Researcher: The site on large subunit ribosomal protein L7A from a Clostridiales bacterium mixes greasy side chains with charged groups and exposed loop backbone. How does a helical minibinder cover the nonpolar parts without leaving polar groups buried and unpaired?

The target sequence is MEMLKTAGSRKVVGTKQVIRALKAGTVSKVYVCSDADTFIYQQVVRAAEEAGILCVRAASMKELGMICGVDVPTAAAGLLKA

The starting binder is SPQERAADAVASALADIIFAAYEPVEKMEELEKVKAKGRALARQYVKEEGSLSGALTNRVYAAVENLLKNLVLDLMAQLRAENQ

This is the structural model for those sequences.
Amino acid sequence: MEMLKTAGSRKVVGTKQVIRALKAGTVSKVYVCSDADTFIYQQVVRAAEEAGILCVRAASMKELGMICGVDVPTAAAGLLKA
Amino acid sequence: SPQERAADAVASALADIIFAAYEPVEKMEELEKVKAKGRALARQYVKEEGSLSGALTNRVYAAVENLLKNLVLDLMAQLRAENQ
């Protein structure tokens, strides 16, 4: 998650934004929280598998939100390709 | 149980419908509309199914409320990220 901390604007935040970016091929890595709603978690994992993109399990939505700098619980985030 | 599996299947179908219907919001004020739309979809779907007991219907609505709570958080996170 260190690359996500320093990504600045080179990230997408939110489940639908992550899935859209996966389908568009614009992300190199995604993160999904294990404490997210089960349906949301499965949607992100499935989309990452279909895109062939590494999906990293993050510990908590609270922690991911802090790392992304949004200060709300966050289920998913992604690193935009350079 | 078969009845619980049926309720969970209804909840899963509703999750698909609600997730497909919601879109990123441009303003915080729009979050209440997302929740209202999700609840309306859930009520219509359960009414059209017509086969669930009251207890199983409540199980479906609880699952829908949990999904909507998480979708609202997701949309708030998206808005805050875009305003950085």

Modeller: All structures and binding effects here are predicted, not measured. The binder's first helix lies against target K16 and F39, while its third runs from target D37 to the loop around V72.

Researcher: The first trial is Y22W. Binder Y22 packs against target K16 and shares a backbone hydrogen bond with it. Does a larger ring matter?

Modeller: The mutation is predicted to be tolerated, with no real change, and the baseline stays. Tryptophan keeps both interactions, so either ring seems able to cover the lysine's carbon chain.

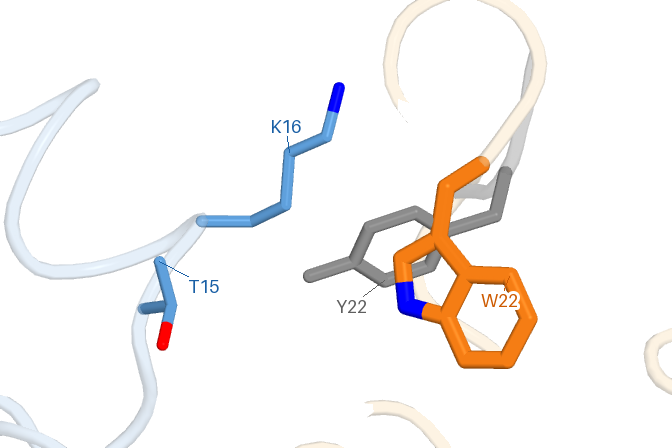
Y22W beside target T15 and K16, with the old side chain gray, the new one orange and target residues blue. The close-ups each come from a single predicted structure, whose polar contacts are dashed; the text counts only contacts that most of the models share.

Researcher: What about N66S/A77V/R80Q, in the third helix? N66 hydrogen-bonds to target D37, A77 touches target T74, and R80 lies on target V70 and V72.

Modeller: The modelled interface improves, and this becomes the baseline. S66 keeps the bond to D37, V77 packs on target V13 and V70, and Q80 hydrogen-bonds to the backbone of target G69 and D71. Added nonpolar contact and a paired loop backbone may both help, but their shares can't be separated.

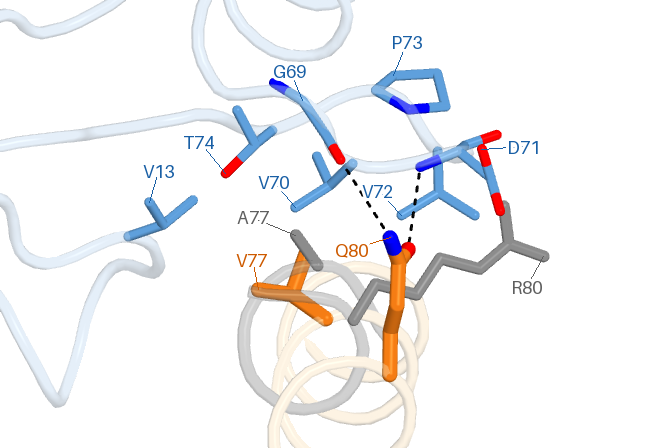
R80Q and A77V with target V13, T74 and the G69 to P73 loop.

Researcher: Next is F19L. Binder F19 contacts target T15, K16, I19, F39 and I40, including a backbone hydrogen bond with K16.

Modeller: It ranks far lower. Leucine touches only target Q43, and a new salt bridge from binder D16 to target R46 doesn't compensate. Leucine is hydrophobic too, but probably lacks the breadth to span this patch.

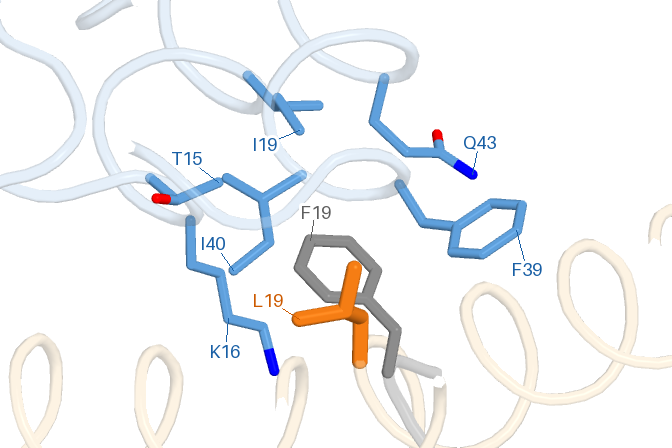
F19L among target T15, K16, I19, F39, I40 and Q43.

Researcher: And A15Y/A20Q/Y22N/M76V? Binder A15 sits on target F39, A20 grazes target K16, Y22 packs and hydrogen-bonds there, and M76 rests on target V72.

Modeller: The set is predicted to be very damaging. No reliable bound arrangement emerges, so there are no new contacts to read. Tyrosine might crowd F39, though any of the four could be responsible.

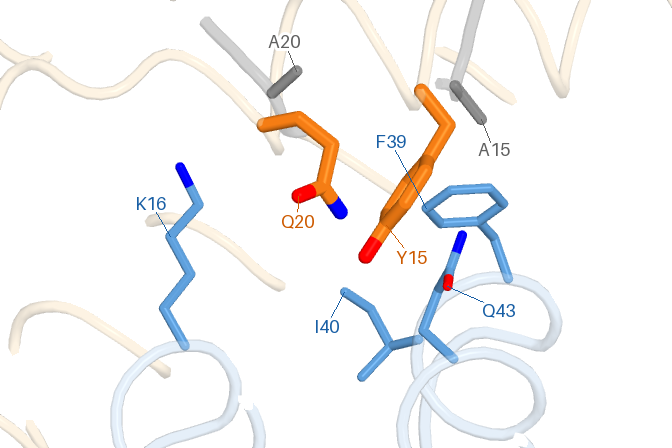
A15Y and A20Q laid onto the earlier design's pose, near target K16, F39, I40 and Q43.

Researcher: How does D74A fare? Binder D74 sits against target G14 and T15, hydrogen-bonding to the threonine's side chain and backbone.

Modeller: The calculation strongly disfavors it, and the binder's placement becomes uncertain. A carboxylate suits the free backbone NH groups at the start of a helix, where T15 lies. Alanine can't accept those bonds, so it likely removes an anchor.

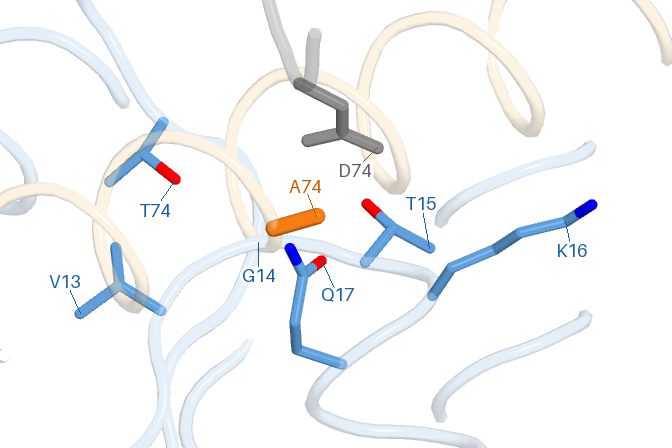
D74A laid onto the earlier design's pose, beside target V13 to Q17 and T74.

Researcher: Its neighbor L73 packs on target P73. What happens with L73V?

Modeller: That is computed to be highly unfavorable, with no dependable docking. Valine is shorter and branches near the backbone, so it may fall short of the proline or suit the helix less well.

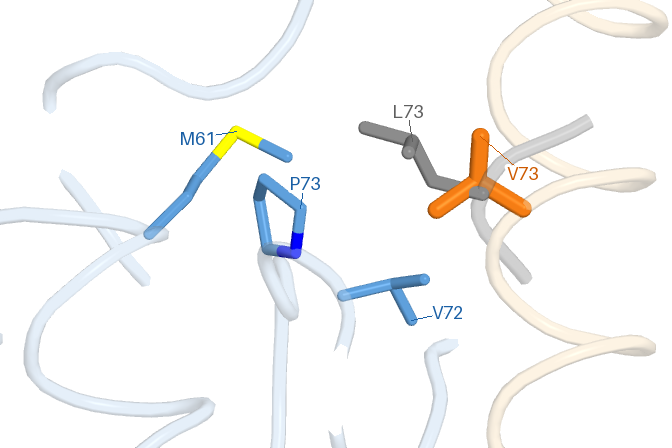
L73V near target M61, V72 and P73.

Researcher: Consider A15I/F19I/A20T/L73N. A15 touches target F39, F19 spans the patch from target T15 to I40, A20 skims target K16, and L73 covers target P73.

Modeller: The modelled interface deteriorates sharply, and the complex can't be placed with confidence. The set replaces F19 and L73, each already sensitive alone, which may be explanation enough. It says little about positions 15 and 20.

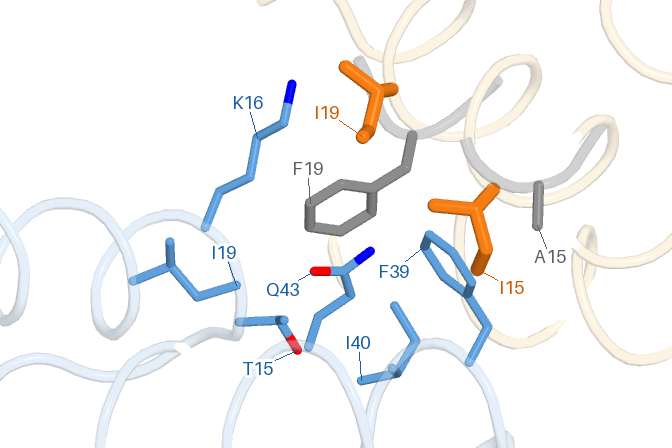
F19I and A15I laid onto the earlier design's pose, with target T15, K16, I19, F39, I40 and Q43.

Researcher: What of A11I, at a first-helix position with no steady target contact?

Modeller: It ranks higher and joins the baseline. Isoleucine makes no steady contact either, although binder A20 gains a backbone hydrogen bond with target K16. The contacts don't really explain the gain.

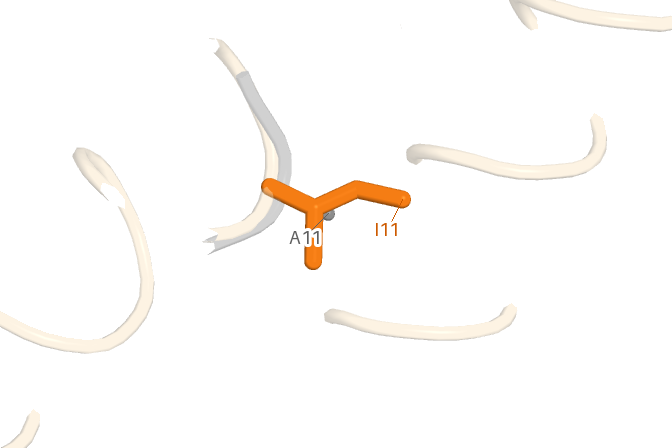
A11I, with no target residue close enough to be drawn.

Researcher: Now Y22E/N70Y/D74H/V77F. Y22 lies on target K16, N70 bonds to the backbone of target D37 and touches I40, D74 bonds to target T15, and V77 packs on target V13 and V70.

Modeller: This combination is strongly disfavored by the calculation, which finds no trustworthy binding position. Losing the aspartate could suffice, given D74A, and the new rings at 70 and 77 may add crowding.

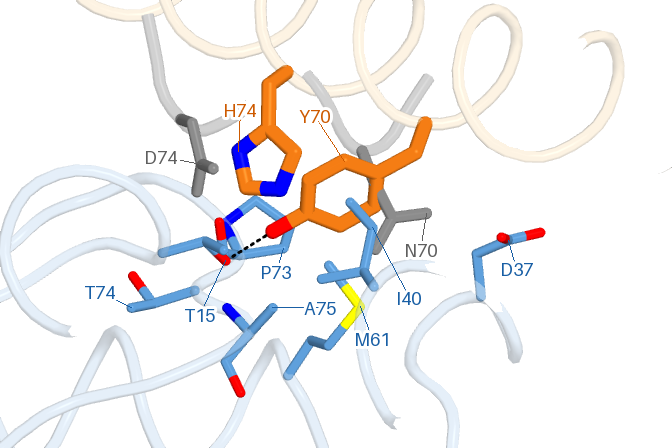
N70Y and D74H near target T15, D37, I40, M61, P73 and T74.

Researcher: F19L comes up again, now with I11 present. The ring still contacts target T15, K16, I19, F39 and I40.

Modeller: The mutation is predicted to be severely damaging here too. Leucine reaches only target I40 and Q43. Binder I11 and S12 pick up target F39, but apparently can't replace the ring's coverage.

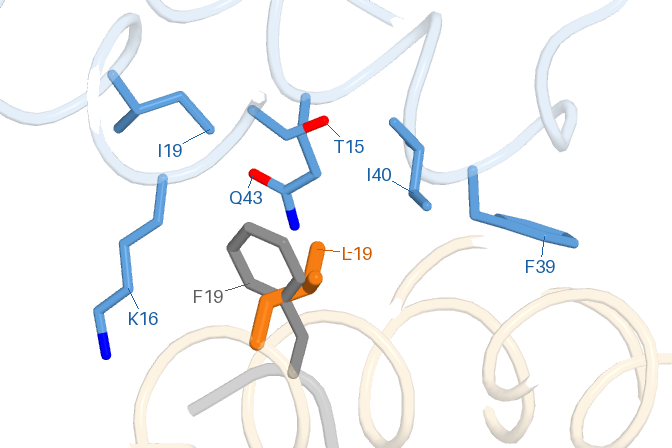
F19L with target T15, K16, I19, F39, I40 and Q43.

Researcher: What about F19L/A20K/Q80E? Besides that ring, this changes A20, with its backbone bond to target K16, and Q80, which bonds to the backbone of target G69 and D71.

Modeller: It ranks far below the baseline. L19 touches target F39 and Q43, and K20 hardly meets K16. E80 keeps the D71 backbone bond, loses the one to G69, and brings negative charge near D71. Repulsion may contribute, but F19L could account for the drop by itself.

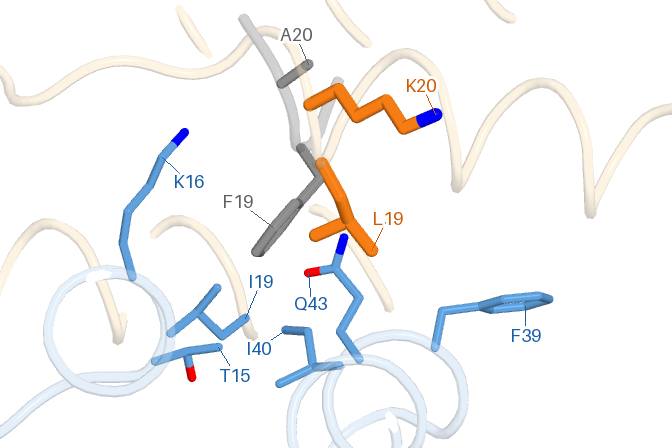
F19L and A20K near target T15, K16, I19, F39, I40 and Q43.

Researcher: And D8E/S12D/F19L/E49S? Of these binder residues, only F19 steadily touches the target, across the same patch.

Modeller: The result is computed to be very unfavorable. E8 and D12 reach target F39, and D12 adds hydrogen bonds with target Q43 and a salt bridge with R46. S49 makes no steady contact. L19 touches target T15, I40 and Q43 and keeps the K16 bond, but misses I19 and F39. New polar contacts seemingly don't make up for the ring.

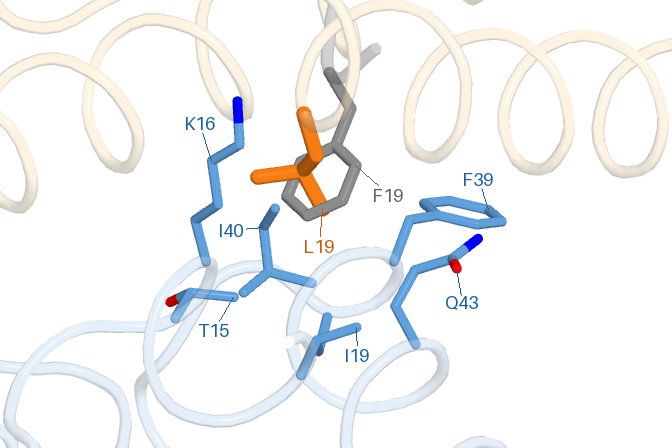
F19L surrounded by target T15, K16, I19, F39, I40 and Q43.

Researcher: Then M76K, where the binder's methionine packs on target V72?

Modeller: That is predicted to be advantageous and is carried forward. Lysine still packs on V72, plausibly through its carbon chain while the charge stays in water. Elsewhere, binder E23 gains backbone hydrogen bonds with target K16 and R20, as F19 and A20 lose theirs with K16. The source of the benefit is unclear.

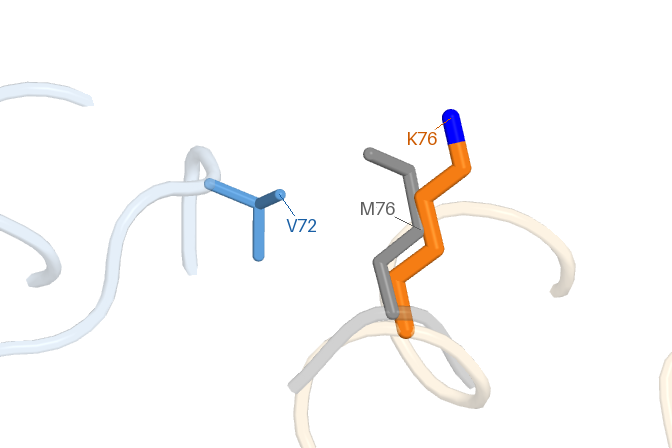
M76K beside target V72.

Researcher: How about D16T/K35M/N70G/A81I? Binder D16 touches target F39, and N70 bonds to the backbone of target D37 and packs on D37 and I40. K35 and A81 have no steady contact.

Modeller: The calculation favors the set, making it the baseline. I81 now packs on target V13 and V70, and binder Q80 gains a hydrogen bond to target D71. T16 only brushes F39, G70 only brushes I40, and M35 has no steady contact. Covering the valines is a plausible reason, though no mutation is isolated.

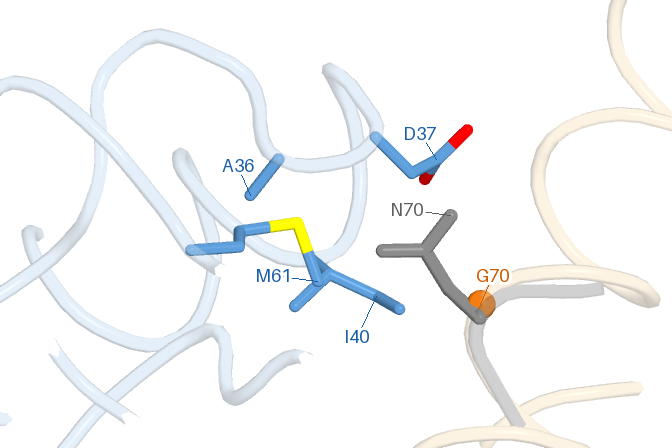
N70G near target A36, D37, I40 and M61.

Researcher: Next, Q80L. The glutamine packs on target V70 and D71 and hydrogen-bonds to both the backbone and side chain of D71.

Modeller: The modelled interface deteriorates, so glutamine stays. Leucine packs on target V72 but can't form those side-chain bonds, and binder E23 also loses its backbone bonds. This stretch of loop seems to need a polar partner.

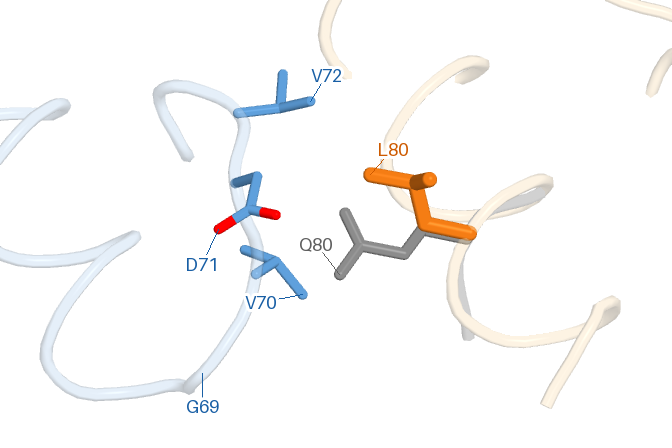
Q80L against target G69, V70, D71 and V72.

Researcher: Does E23D change anything? Binder E23 has backbone hydrogen bonds with target K16 and R20, plus a salt bridge with R20.

Modeller: It ranks about level, leaving the baseline as it is. Aspartate retains all these interactions, suggesting that the flexible arginine accommodates either length of acid.

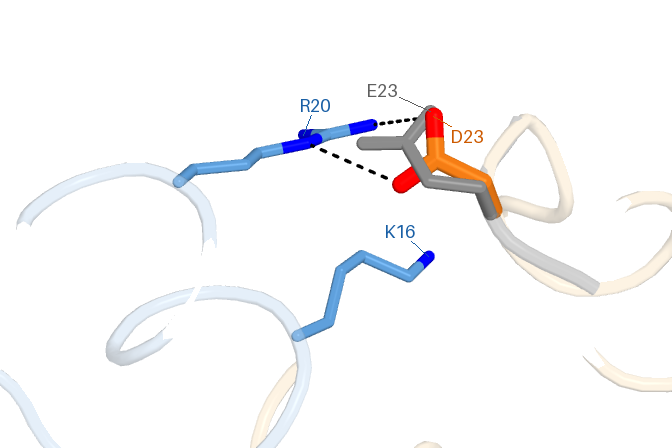
E23D with target K16 and R20.

Researcher: And F19H/P24G/L71R? F19 now packs on target T15, I19, F39 and Q43, while P24 lightly touches target R20 and L71 grazes target I40.

Modeller: Together they are computed to be strongly unfavorable. H19 keeps only Q43, and G24 has no steady contact. R71 packs on I40 and hydrogen-bonds to Q43, while binder L67 loses I40. A smaller, polar ring probably covers the patch poorly, but the other mutations may share the cost.

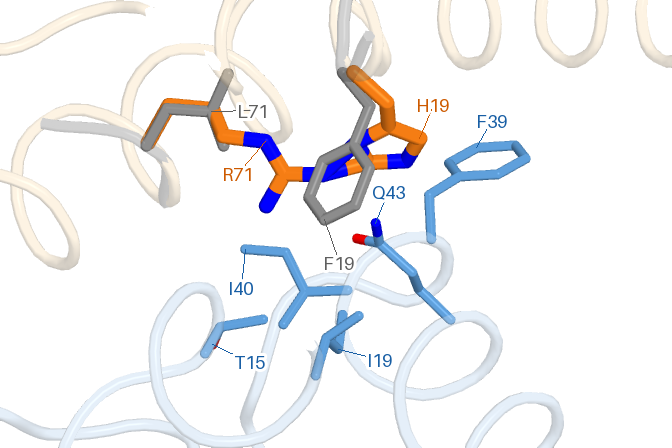
F19H and L71R near target T15, I19, F39, I40 and Q43.

Researcher: Which design comes out best overall?

Modeller: The one carrying A11I/D16T/K35M/N66S/N70G/M76K/A77V/R80Q/A81I. It ranks far higher than the start, and its interface is confidently predicted.

Its sequence is SPQERAADAVISALATIIFAAYEPVEKMEELEKVMAKGRALARQYVKEEGSLSGALTNRVYAAVESLLKGLVLDLKVQLQIENQ

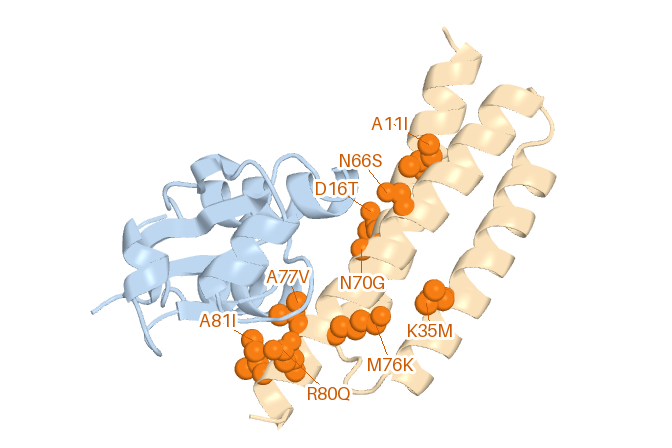
The whole final complex, with the target pale blue, the binder pale orange and side chains that differ from the start as orange spheres.

Researcher: So what does this target want from a binder?

Modeller: The predictions favor phenylalanine at binder position 19 over target T15, I19 and F39, leucine at 73 on target P73, and aspartate at 74 bonding to the start of the T15 helix. Glutamine at 80 suits the polar loop at target D71.

Around those, they favor valine at 77 and isoleucine at 81 near target V13, and serine at 66 by target D37, although each comes with other mutations. Lysine at 76 and isoleucine at 11 help individually, for less clear reasons. Position 22 accepts tyrosine or tryptophan, and 23 either acid.

The changes to avoid, by these predictions, are shrinking the side chains at 19 or 73, removing the carboxylate at 74, and making 80 nonpolar.